# Acid, Apolar and Aromatic Side Chains on an Arginine-Rich Helical Surface

## The chemical problem

The target is a restriction endonuclease from Bradyrhizobium, possibly one domain of the full protein. Its binder here is a nanobody, a single antibody domain that reaches its target mainly through three loops, CDR1 to CDR3. Both the structures and the binding effects described below are computed; plausible as they are, none has been measured.

Target sequence: MAAISGQRIATAFTSGDAAATAHAKGQALEGLLGYVFEKYPGVKLLDRNVVVANGSEEIDLVFWNDRVANGLPFLPNILLFECKNWVHPVGSDAVVYFINKVRSRHLEFGFLIAANGITGDAADLNAAHQQIHNALIADNVKIIVINRQELRGISSTQQLTALIQAKIARIILRGA

Starting nanobody sequence: EVQLVESGGGLVQAGGSLRLSCVASGITLSILYLAWYRQPPGNERDWVATIYRTQKFYADSVKGRFTVSRDNAKNTLYLQMNSLEPEDTATYYCWDLLNEIWGQGTLVTVSS

Here is the predicted structure of the unmutated complex.
Amino acid sequence: MAAISGQRIATAFTSGDAAATAHAKGQALEGLLGYVFEKYPGVKLLDRNVVVANGSEEIDLVFWNDRVANGLPFLPNILLFECKNWVHPVGSDAVVYFINKVRSRHLEFGFLIAANGITGDAADLNAAHQQIHNALIADNVKIIVINRQELRGISSTQQLTALIQAKIARIILRGA
Amino acid sequence: EVQLVESGGGLVQAGGSLRLSCVASGITLSILYLAWYRQPPGNERDWVATIYRTQKFYADSVKGRFTVSRDNAKNTLYLQMNSLEPEDTATYYCWDLLNEIWGQGTLVTVSS
């Protein structure tokens, strides 16, 4: 178990909120996730803001995961992240675009870090939640959505692991 | 429909204790990721405590003073707050991760 600095989390969101451009807001969130996930044993940032598919796609963060026992052994070796530090919840179109990035790389998991969440109601499986449900059913793709409130509520890798496991269980039990 | 209702807030002197309750309806609490947050006047909501299965997590500012628990038979989440300080003054909310639902909040005022 490694501690995660609550002050680093708060500062990253304060910096992002104060940033003048969407790019700078996104950079603050990406920086935070680099810090947070590298606290795990065996997890290392491979690349950031990767342009692929002849310039038609960008991947915000990619981590390598050695899957060591006290790290994230239940997740695959490649962890792919999309960061949206938008004022409004992330809608269905953006979620589908991210799902396609995950699916086209034959990954089972994708992390969508949406500071203000995604559209719809998880209980009713509507709007963006419906798209996450469809990805599970059609392709066995699990989109793990984490928002600002949830990130501000973690203090250790043990707690973040509990959050991730709870998110996976929610997807399986409720379909999104 | 799923609802969360907080209660137990009030005015208390520094050093005192309160027990907050969050009663759930329309859902069973036993396997949920459940958290208490608080919003001090004029500030953002801050995380206080989380319970998930048998694991409990606390913000540094409340460690050793607050205890989160639940009673599955009563479908109720609790926050026991001891050794209260004026800095604990806030509206306290419960949060259910599974349904992404906040309660309406209960006000706690700690006077010096």

Residues are numbered sequentially along each chain as shown, not by an antibody scheme.

The site lies mostly on target helices and mixes two kinds of surface. Ala162, Leu163, Ala166 and Ala169 offer shallow apolar ground, while Arg148, Arg152, Lys167, Arg170 and Arg174 surround it with positive charge. Gln149, Gln158, Gln159 and Gln165 add polar groups. A binder must therefore cover small apolar side chains and also satisfy the arginines. In the starting design, Tyr33 (CDR1) and Phe57 (CDR2) cover apolar ground, CDR3 lies along Arg170 and Arg174, and the framework acids Glu44 and Asp46 form salt bridges with Arg152. Each mutant below is compared with the incumbent, the best design so far.

## Glu100Asp

Glu100 sits in CDR3, where it packs against the target's Ala122 and forms a salt bridge with Arg170. The mutation shortens the side chain but keeps its negative charge.

The predicted binding outcome for Glu100Asp, with the starting design as the point of comparison, is a gain, and the mutant becomes the incumbent. Asp100 keeps the salt bridge and the Ala122 contact, and also packs on Arg170, although it now lies near the like-charged Asp121. Elsewhere, binder Leu32 comes to rest on Ala166. The shorter acid may simply fit better here.

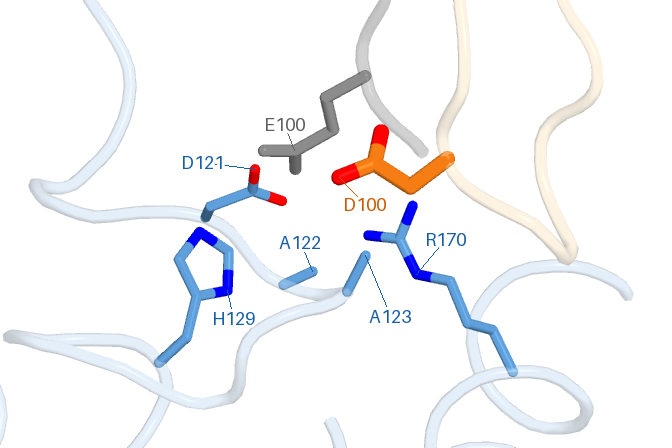
Close-up of Glu100Asp, old side chain gray and new one orange, with target residues Asp121, Ala122, Ala123, His129 and Arg170 in blue. Here and below, any dashes link polar atoms that lie close in one sampled model; some don't hold up in repeat predictions, and the text doesn't count them.

## Leu32Pro

Leu32, in CDR1, rests on the target's Ala166. The mutation replaces a flexible apolar side chain with a compact, rigid ring.

Scoring Leu32Pro suggests poorer binding to the target, so the incumbent stays. Pro32 makes no lasting contact with the target, and a new contact between binder Gln55 and target Gln158 does not appear to compensate. The loss of apolar cover over Ala166 is a likely reason.

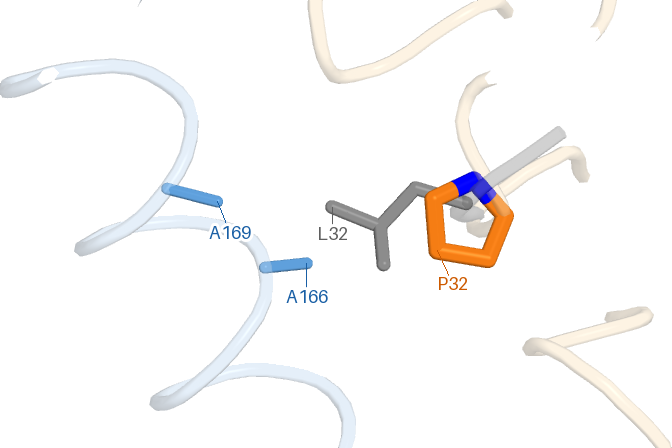
Close-up of Leu32Pro beside target residues Ala166 and Ala169.

## Asp100Tyr

The incumbent's Asp100 packs on Ala122 and Arg170 and forms a salt bridge with Arg170. The mutation exchanges a small acid for a large, uncharged aromatic.

Asp100Tyr may, by prediction, render the binder less potent at binding the target than the incumbent, which is retained. Tyr100 still packs on Ala122 and Arg170, but the salt bridge is gone. Binder Trp95 also leaves Glu150, while a backbone hydrogen bond to Arg170 passes from Leu97 to Leu98. The missing negative charge probably matters more than the retained packing.

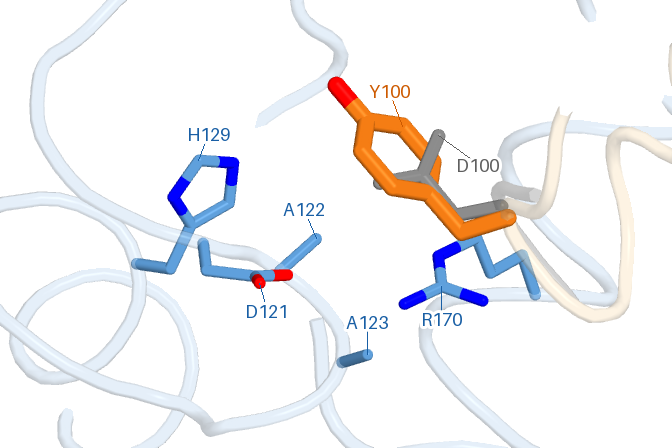
Close-up of Asp100Tyr with target residues Asp121, Ala122, Ala123, His129 and Arg170.

## Gln55Arg

Gln55, in CDR2, has only a loose contact with the target's Gln158. The mutation brings in a longer, positively charged side chain.

Comment attached to Gln55Arg: on prediction, it seems not to matter for binding. The incumbent is unchanged. Arg55 finds no steady partner on the target, and Trp95 loses its contact with Glu150. Since the old side chain contributes so little, there is probably little to lose at this position.

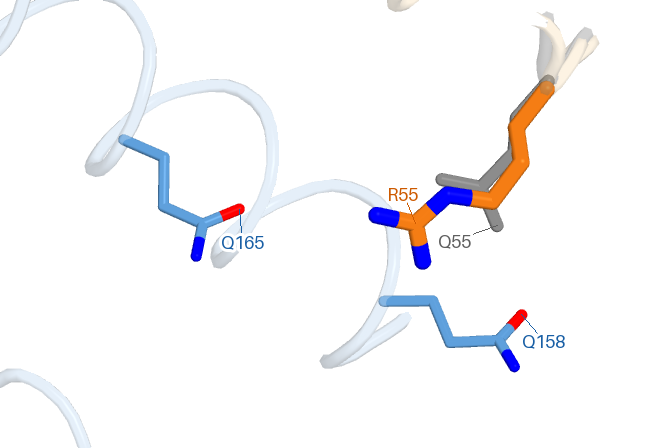
Close-up of Gln55Arg with target residues Gln158 and Gln165.

## Asp100Asn

This mutation returns to Asp100 and its salt bridge with Arg170. Asparagine is nearly the same size as aspartate but carries no charge, which makes the comparison unusually clean.

In this binder, Asp100Asn is predicted to reduce binding, and the incumbent stands. Asn100 packs on Arg170 and forms a hydrogen bond with it, but no longer touches Ala122. With size almost constant, the loss of charge is the most natural explanation: a neutral hydrogen bond seems a poor substitute for the salt bridge.

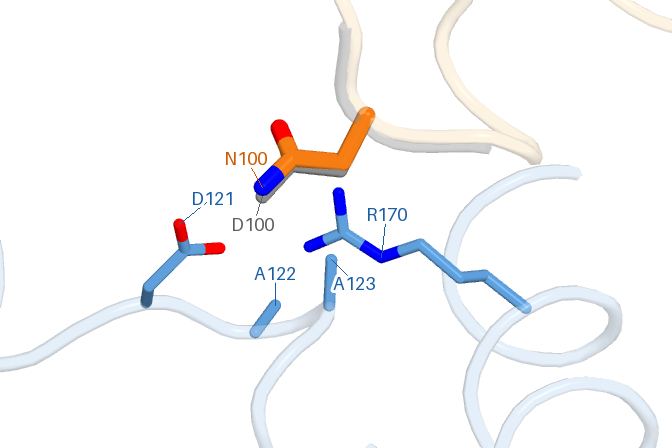
Close-up of Asp100Asn with target residues Asp121, Ala122, Ala123 and Arg170.

## Tyr33Phe

Tyr33, in CDR1, packs on the target's Ala162, Leu163 and Ala166. The mutation removes only the hydroxyl group and leaves the aromatic ring.

With the incumbent as the baseline, Tyr33Phe sharply lowers predicted affinity for the target, and it is not carried forward. The model no longer places this mutant confidently on the target, so it offers no reliable contacts to interpret. The hydroxyl appears to matter, yet the incumbent's contacts, which are all packing, do not show why.

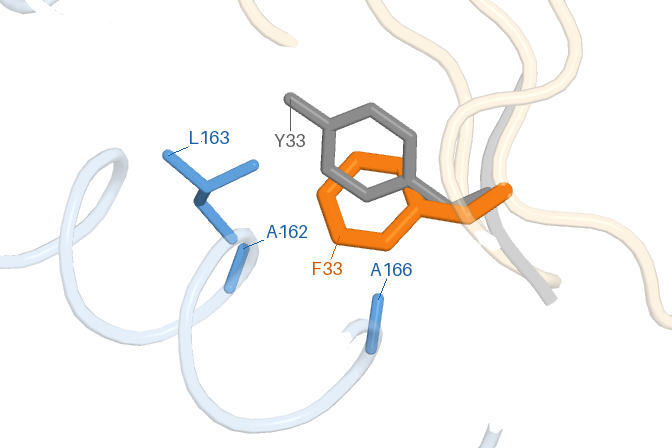
Close-up of Tyr33Phe, with the variant laid onto the earlier design's pose, near target residues Ala162, Leu163 and Ala166.

## Arg53Phe with Leu97Ala

Two mutations arrive together. Arg53, in CDR2, has no steady contact with the target. Leu97, in CDR3, packs on Ala166, Lys167 and Arg170, and its backbone hydrogen-bonds to Arg170. One mutation adds an aromatic ring; the other trims an apolar side chain.

The predicted binding outcome for the pair, with the incumbent as the point of comparison, is a gain, and both mutations are carried forward. Phe53 still makes no steady contact, and Ala97 only grazes Ala166 and Arg170. Around them, Tyr33 gains packing and a hydrogen bond with Gln159 but leaves Ala166, Trp95 reaches Leu163, and Phe57 gives up Ala162. The smaller Ala97 may permit this rearrangement, but neither mutation can be credited alone.

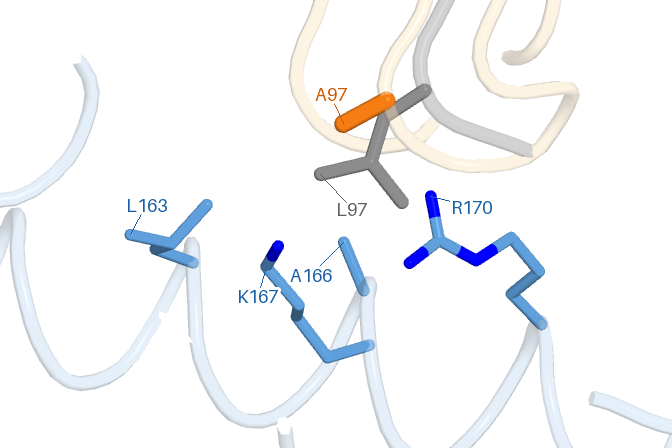
Close-up of Leu97Ala with target residues Leu163, Ala166, Lys167 and Arg170.

## Leu32Phe with Leu98Trp

Again two mutations are combined, each replacing leucine with a larger aromatic. Leu32 packs on Ala166, and Leu98, in CDR3, packs on Ala169 and Arg170.

Scoring Leu32Phe with Leu98Trp suggests much poorer binding to the target, and the incumbent remains. Phe32 loses its steady contact. Trp98 keeps Ala169 and Arg170 and adds Leu173 and Arg174, while Trp95 leaves Leu163 and Asp100 no longer packs on Arg170. Excess bulk may disturb the neighbouring contacts, but the pair does not reveal which mutation does the harm. More contact at one position clearly need not mean a better predicted binder.

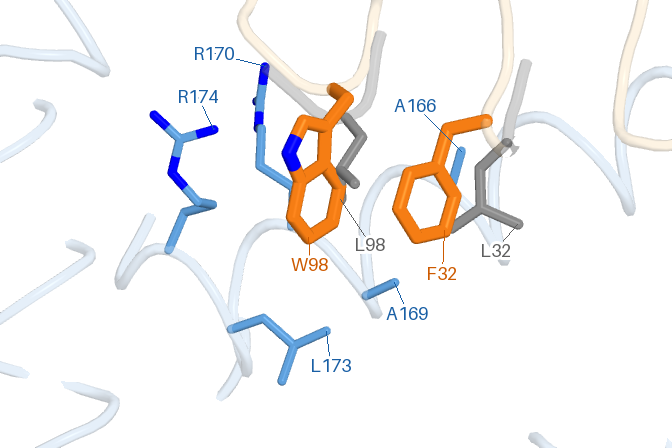
Close-up of Leu98Trp and Leu32Phe with target residues Ala166, Ala169, Arg170, Leu173 and Arg174.

## Tyr52His

Tyr52, in CDR2, packs on the target's Ala162 and hydrogen-bonds to Gln165. Histidine is a smaller aromatic that can also form hydrogen bonds.

Tyr52His may, by prediction, render the binder more potent at binding the target than the incumbent, and it is carried forward. His52 preserves both contacts. Glu44 also moves away from the like-charged Asp17 of the target. The smaller ring may suit the site better, but the contacts alone hardly explain the improvement.

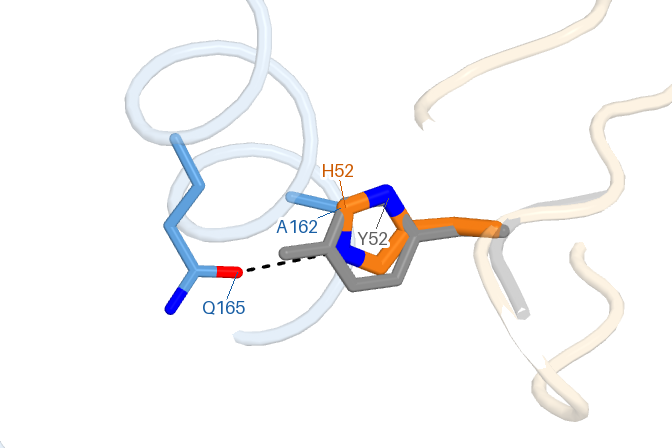
Close-up of Tyr52His with target residues Ala162 and Gln165.

## Leu32Ile

Leu32 still packs on Ala166. Isoleucine has the same size and apolar character, with its branch placed differently.

Comment attached to Leu32Ile: on prediction, it seems not to matter for binding, and the incumbent keeps its leucine. Ile32 packs on Gln165 as well as Ala166, and Tyr33 regains Ala166, while the backbone of Arg45 loses its hydrogen bond to Arg152. The close similarity of the two side chains plausibly accounts for the result.

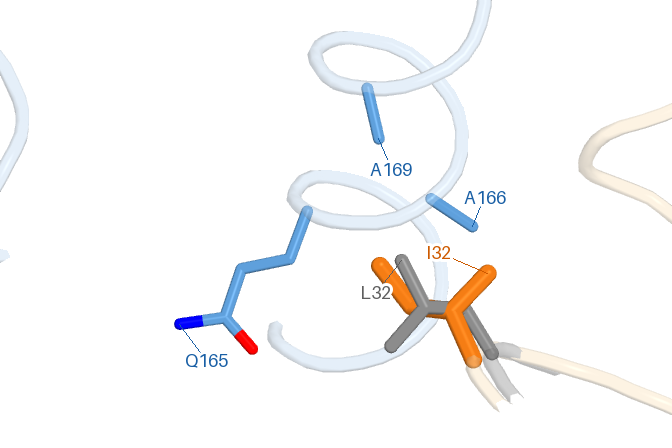
Close-up of Leu32Ile with target residues Gln165, Ala166 and Ala169.

## Phe57Gly

Phe57, in CDR2, packs on the target's Gln158, Gln159 and Ala162. The mutation removes the entire side chain.

In this binder, Phe57Gly is predicted to reduce binding, leaving the incumbent in place. Gly57 retains only a faint contact with Gln159. Tyr37 gains a hydrogen bond to the backbone of Glu150 and Asp46 packs on Arg152, but these changes do not appear to offset the lost aromatic cover.

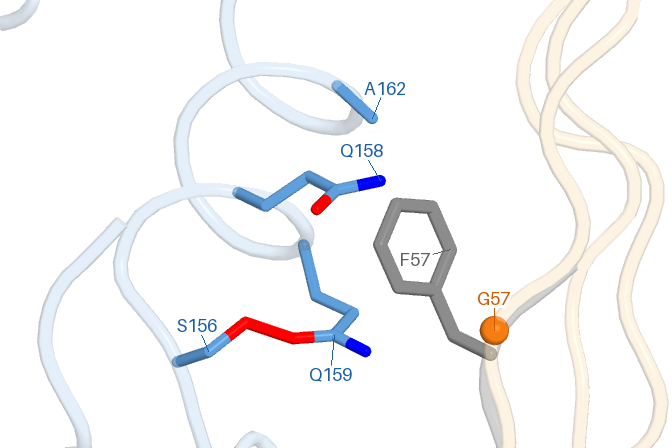
Close-up of Phe57Gly with target residues Ser156, Gln158, Gln159 and Ala162.

## Tyr33Met with Phe57Gln

This mutant replaces two aromatics at once. Tyr33 hydrogen-bonds to Gln159 and packs on Gln159, Ala162 and Leu163; Phe57 packs on Gln158, Gln159 and Ala162.

With the incumbent as the baseline, the pair lowers predicted affinity for the target by a large margin, and neither mutation is kept. No trustworthy placement emerges, so the new contacts cannot be read. Losing both aromatic rings is a reasonable explanation, though the individual shares remain unknown.

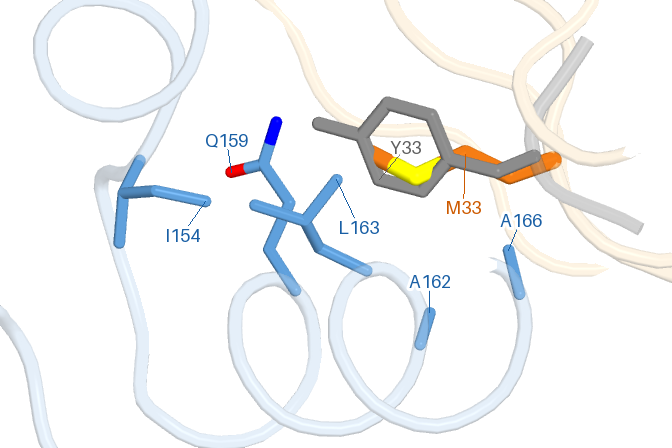
Close-up of Tyr33Met with target residues Ile154, Gln159, Ala162, Leu163 and Ala166.

## Leu98His

Leu98 packs on Ala169 and Arg170. The mutation puts a polar ring in place of an apolar chain.

The predicted binding outcome for Leu98His, with the incumbent as the point of comparison, is a loss, so leucine stays. His98 keeps the packing and gains side-chain hydrogen bonds to the backbone of Ala166 and Arg170. Meanwhile, Asp100 loses its salt bridge with Arg170, and His52 its hydrogen bond to Gln165. The broken salt bridge may outweigh the new hydrogen bonds.

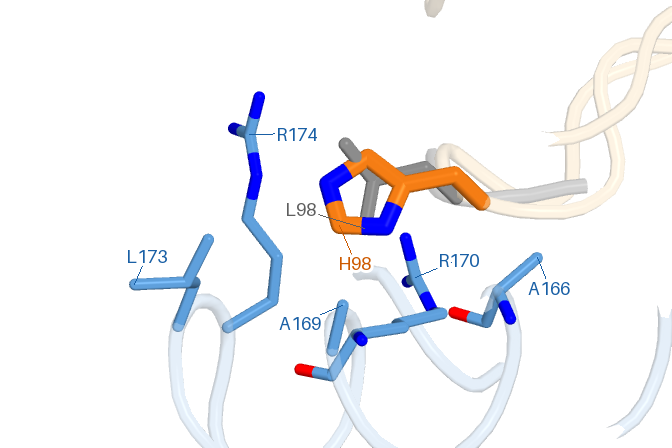
Close-up of Leu98His with target residues Ala166, Ala169, Arg170, Leu173 and Arg174.

## Leu32Asp

Leu32 packs on Ala166. The mutation places a negative charge at this apolar contact.

Scoring Leu32Asp suggests far poorer binding to the target, and the incumbent is retained. Asp32 has only slight contact with Ala166. Gln55 gains Gln158, but the hydrogen bonds from His52 to Gln165 and from the Arg45 backbone to Arg152 disappear. A charged group is probably ill suited to a spot whose partner is alanine.

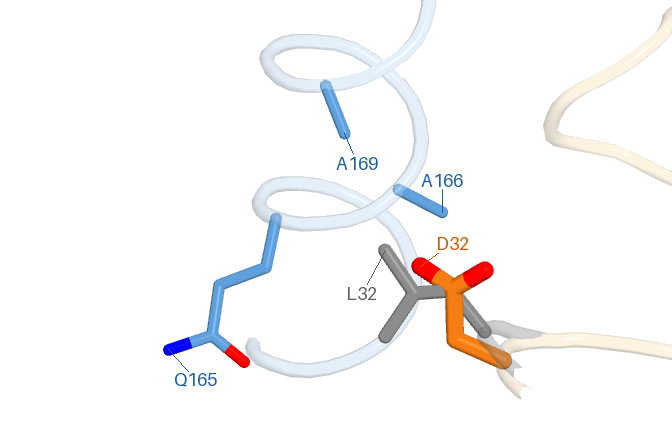
Close-up of Leu32Asp with target residues Gln165, Ala166 and Ala169.

## Asp100Gln

Asp100 packs on Arg170 and forms a salt bridge with it. Glutamine is longer and uncharged.

Asp100Gln may, by prediction, render the binder less potent at binding the target than the incumbent, which stands. Gln100 packs on Ala122 and Arg170, and the backbones of Leu98 and Asn99 gain hydrogen bonds to Arg170, yet the salt bridge is lost. Missing charge is again the likely reason.

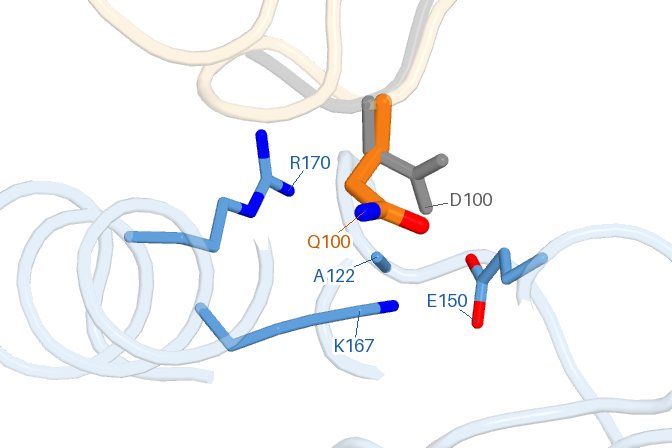
Close-up of Asp100Gln with target residues Ala122, Glu150, Lys167 and Arg170.

## The resulting design

The overall best design carries Glu100Asp, Arg53Phe, Leu97Ala and Tyr52His. Its predicted binding is far better than that of the starting design, and its modelled interface is confident.

Final nanobody sequence: EVQLVESGGGLVQAGGSLRLSCVASGITLSILYLAWYRQPPGNERDWVATIHFTQKFYADSVKGRFTVSRDNAKNTLYLQMNSLEPEDTATYYCWDALNDIWGQGTLVTVSS

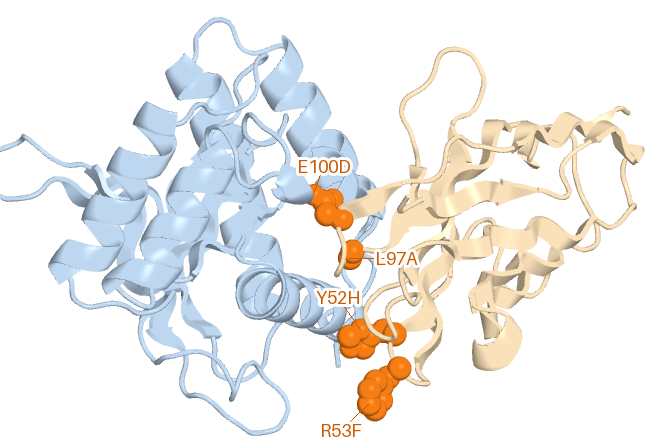
The whole final complex, target pale blue and binder pale orange, with side chains that differ from the start shown as orange spheres.

## What this target wants from a binder

The predictions favor a short acid at position 100, facing Arg170. Aspartate surpasses glutamate, and tyrosine, asparagine and glutamine all fall short of it, so both charge and length seem to count.

At position 33 they favor tyrosine over Ala162 and Leu163, with its hydroxyl intact. Phenylalanine fares far worse; methionine is tested only alongside a second mutation. Position 57 calls for an aromatic over Gln158, Gln159 and Ala162: glycine is worse, while glutamine's own effect is unresolved.

Position 32 needs a modest, branched apolar side chain near Ala166. Leucine and isoleucine are equivalent, proline is worse and aspartate far worse. At position 98, leucine is preferred to histidine; tryptophan remains in doubt because it comes with Leu32Phe. Histidine suits position 52 better than tyrosine, and position 55 tolerates arginine. Phenylalanine at 53 and alanine at 97 help as a pair, with no separate verdict on either.

The framework acids Glu44 and Asp46 form salt bridges with the target's arginines in the final model, but their importance is untested. The predictions advise against neutralising Asp100, placing charge at position 32, or stripping the aromatic from position 57. They also caution against judging a mutation by added contacts alone.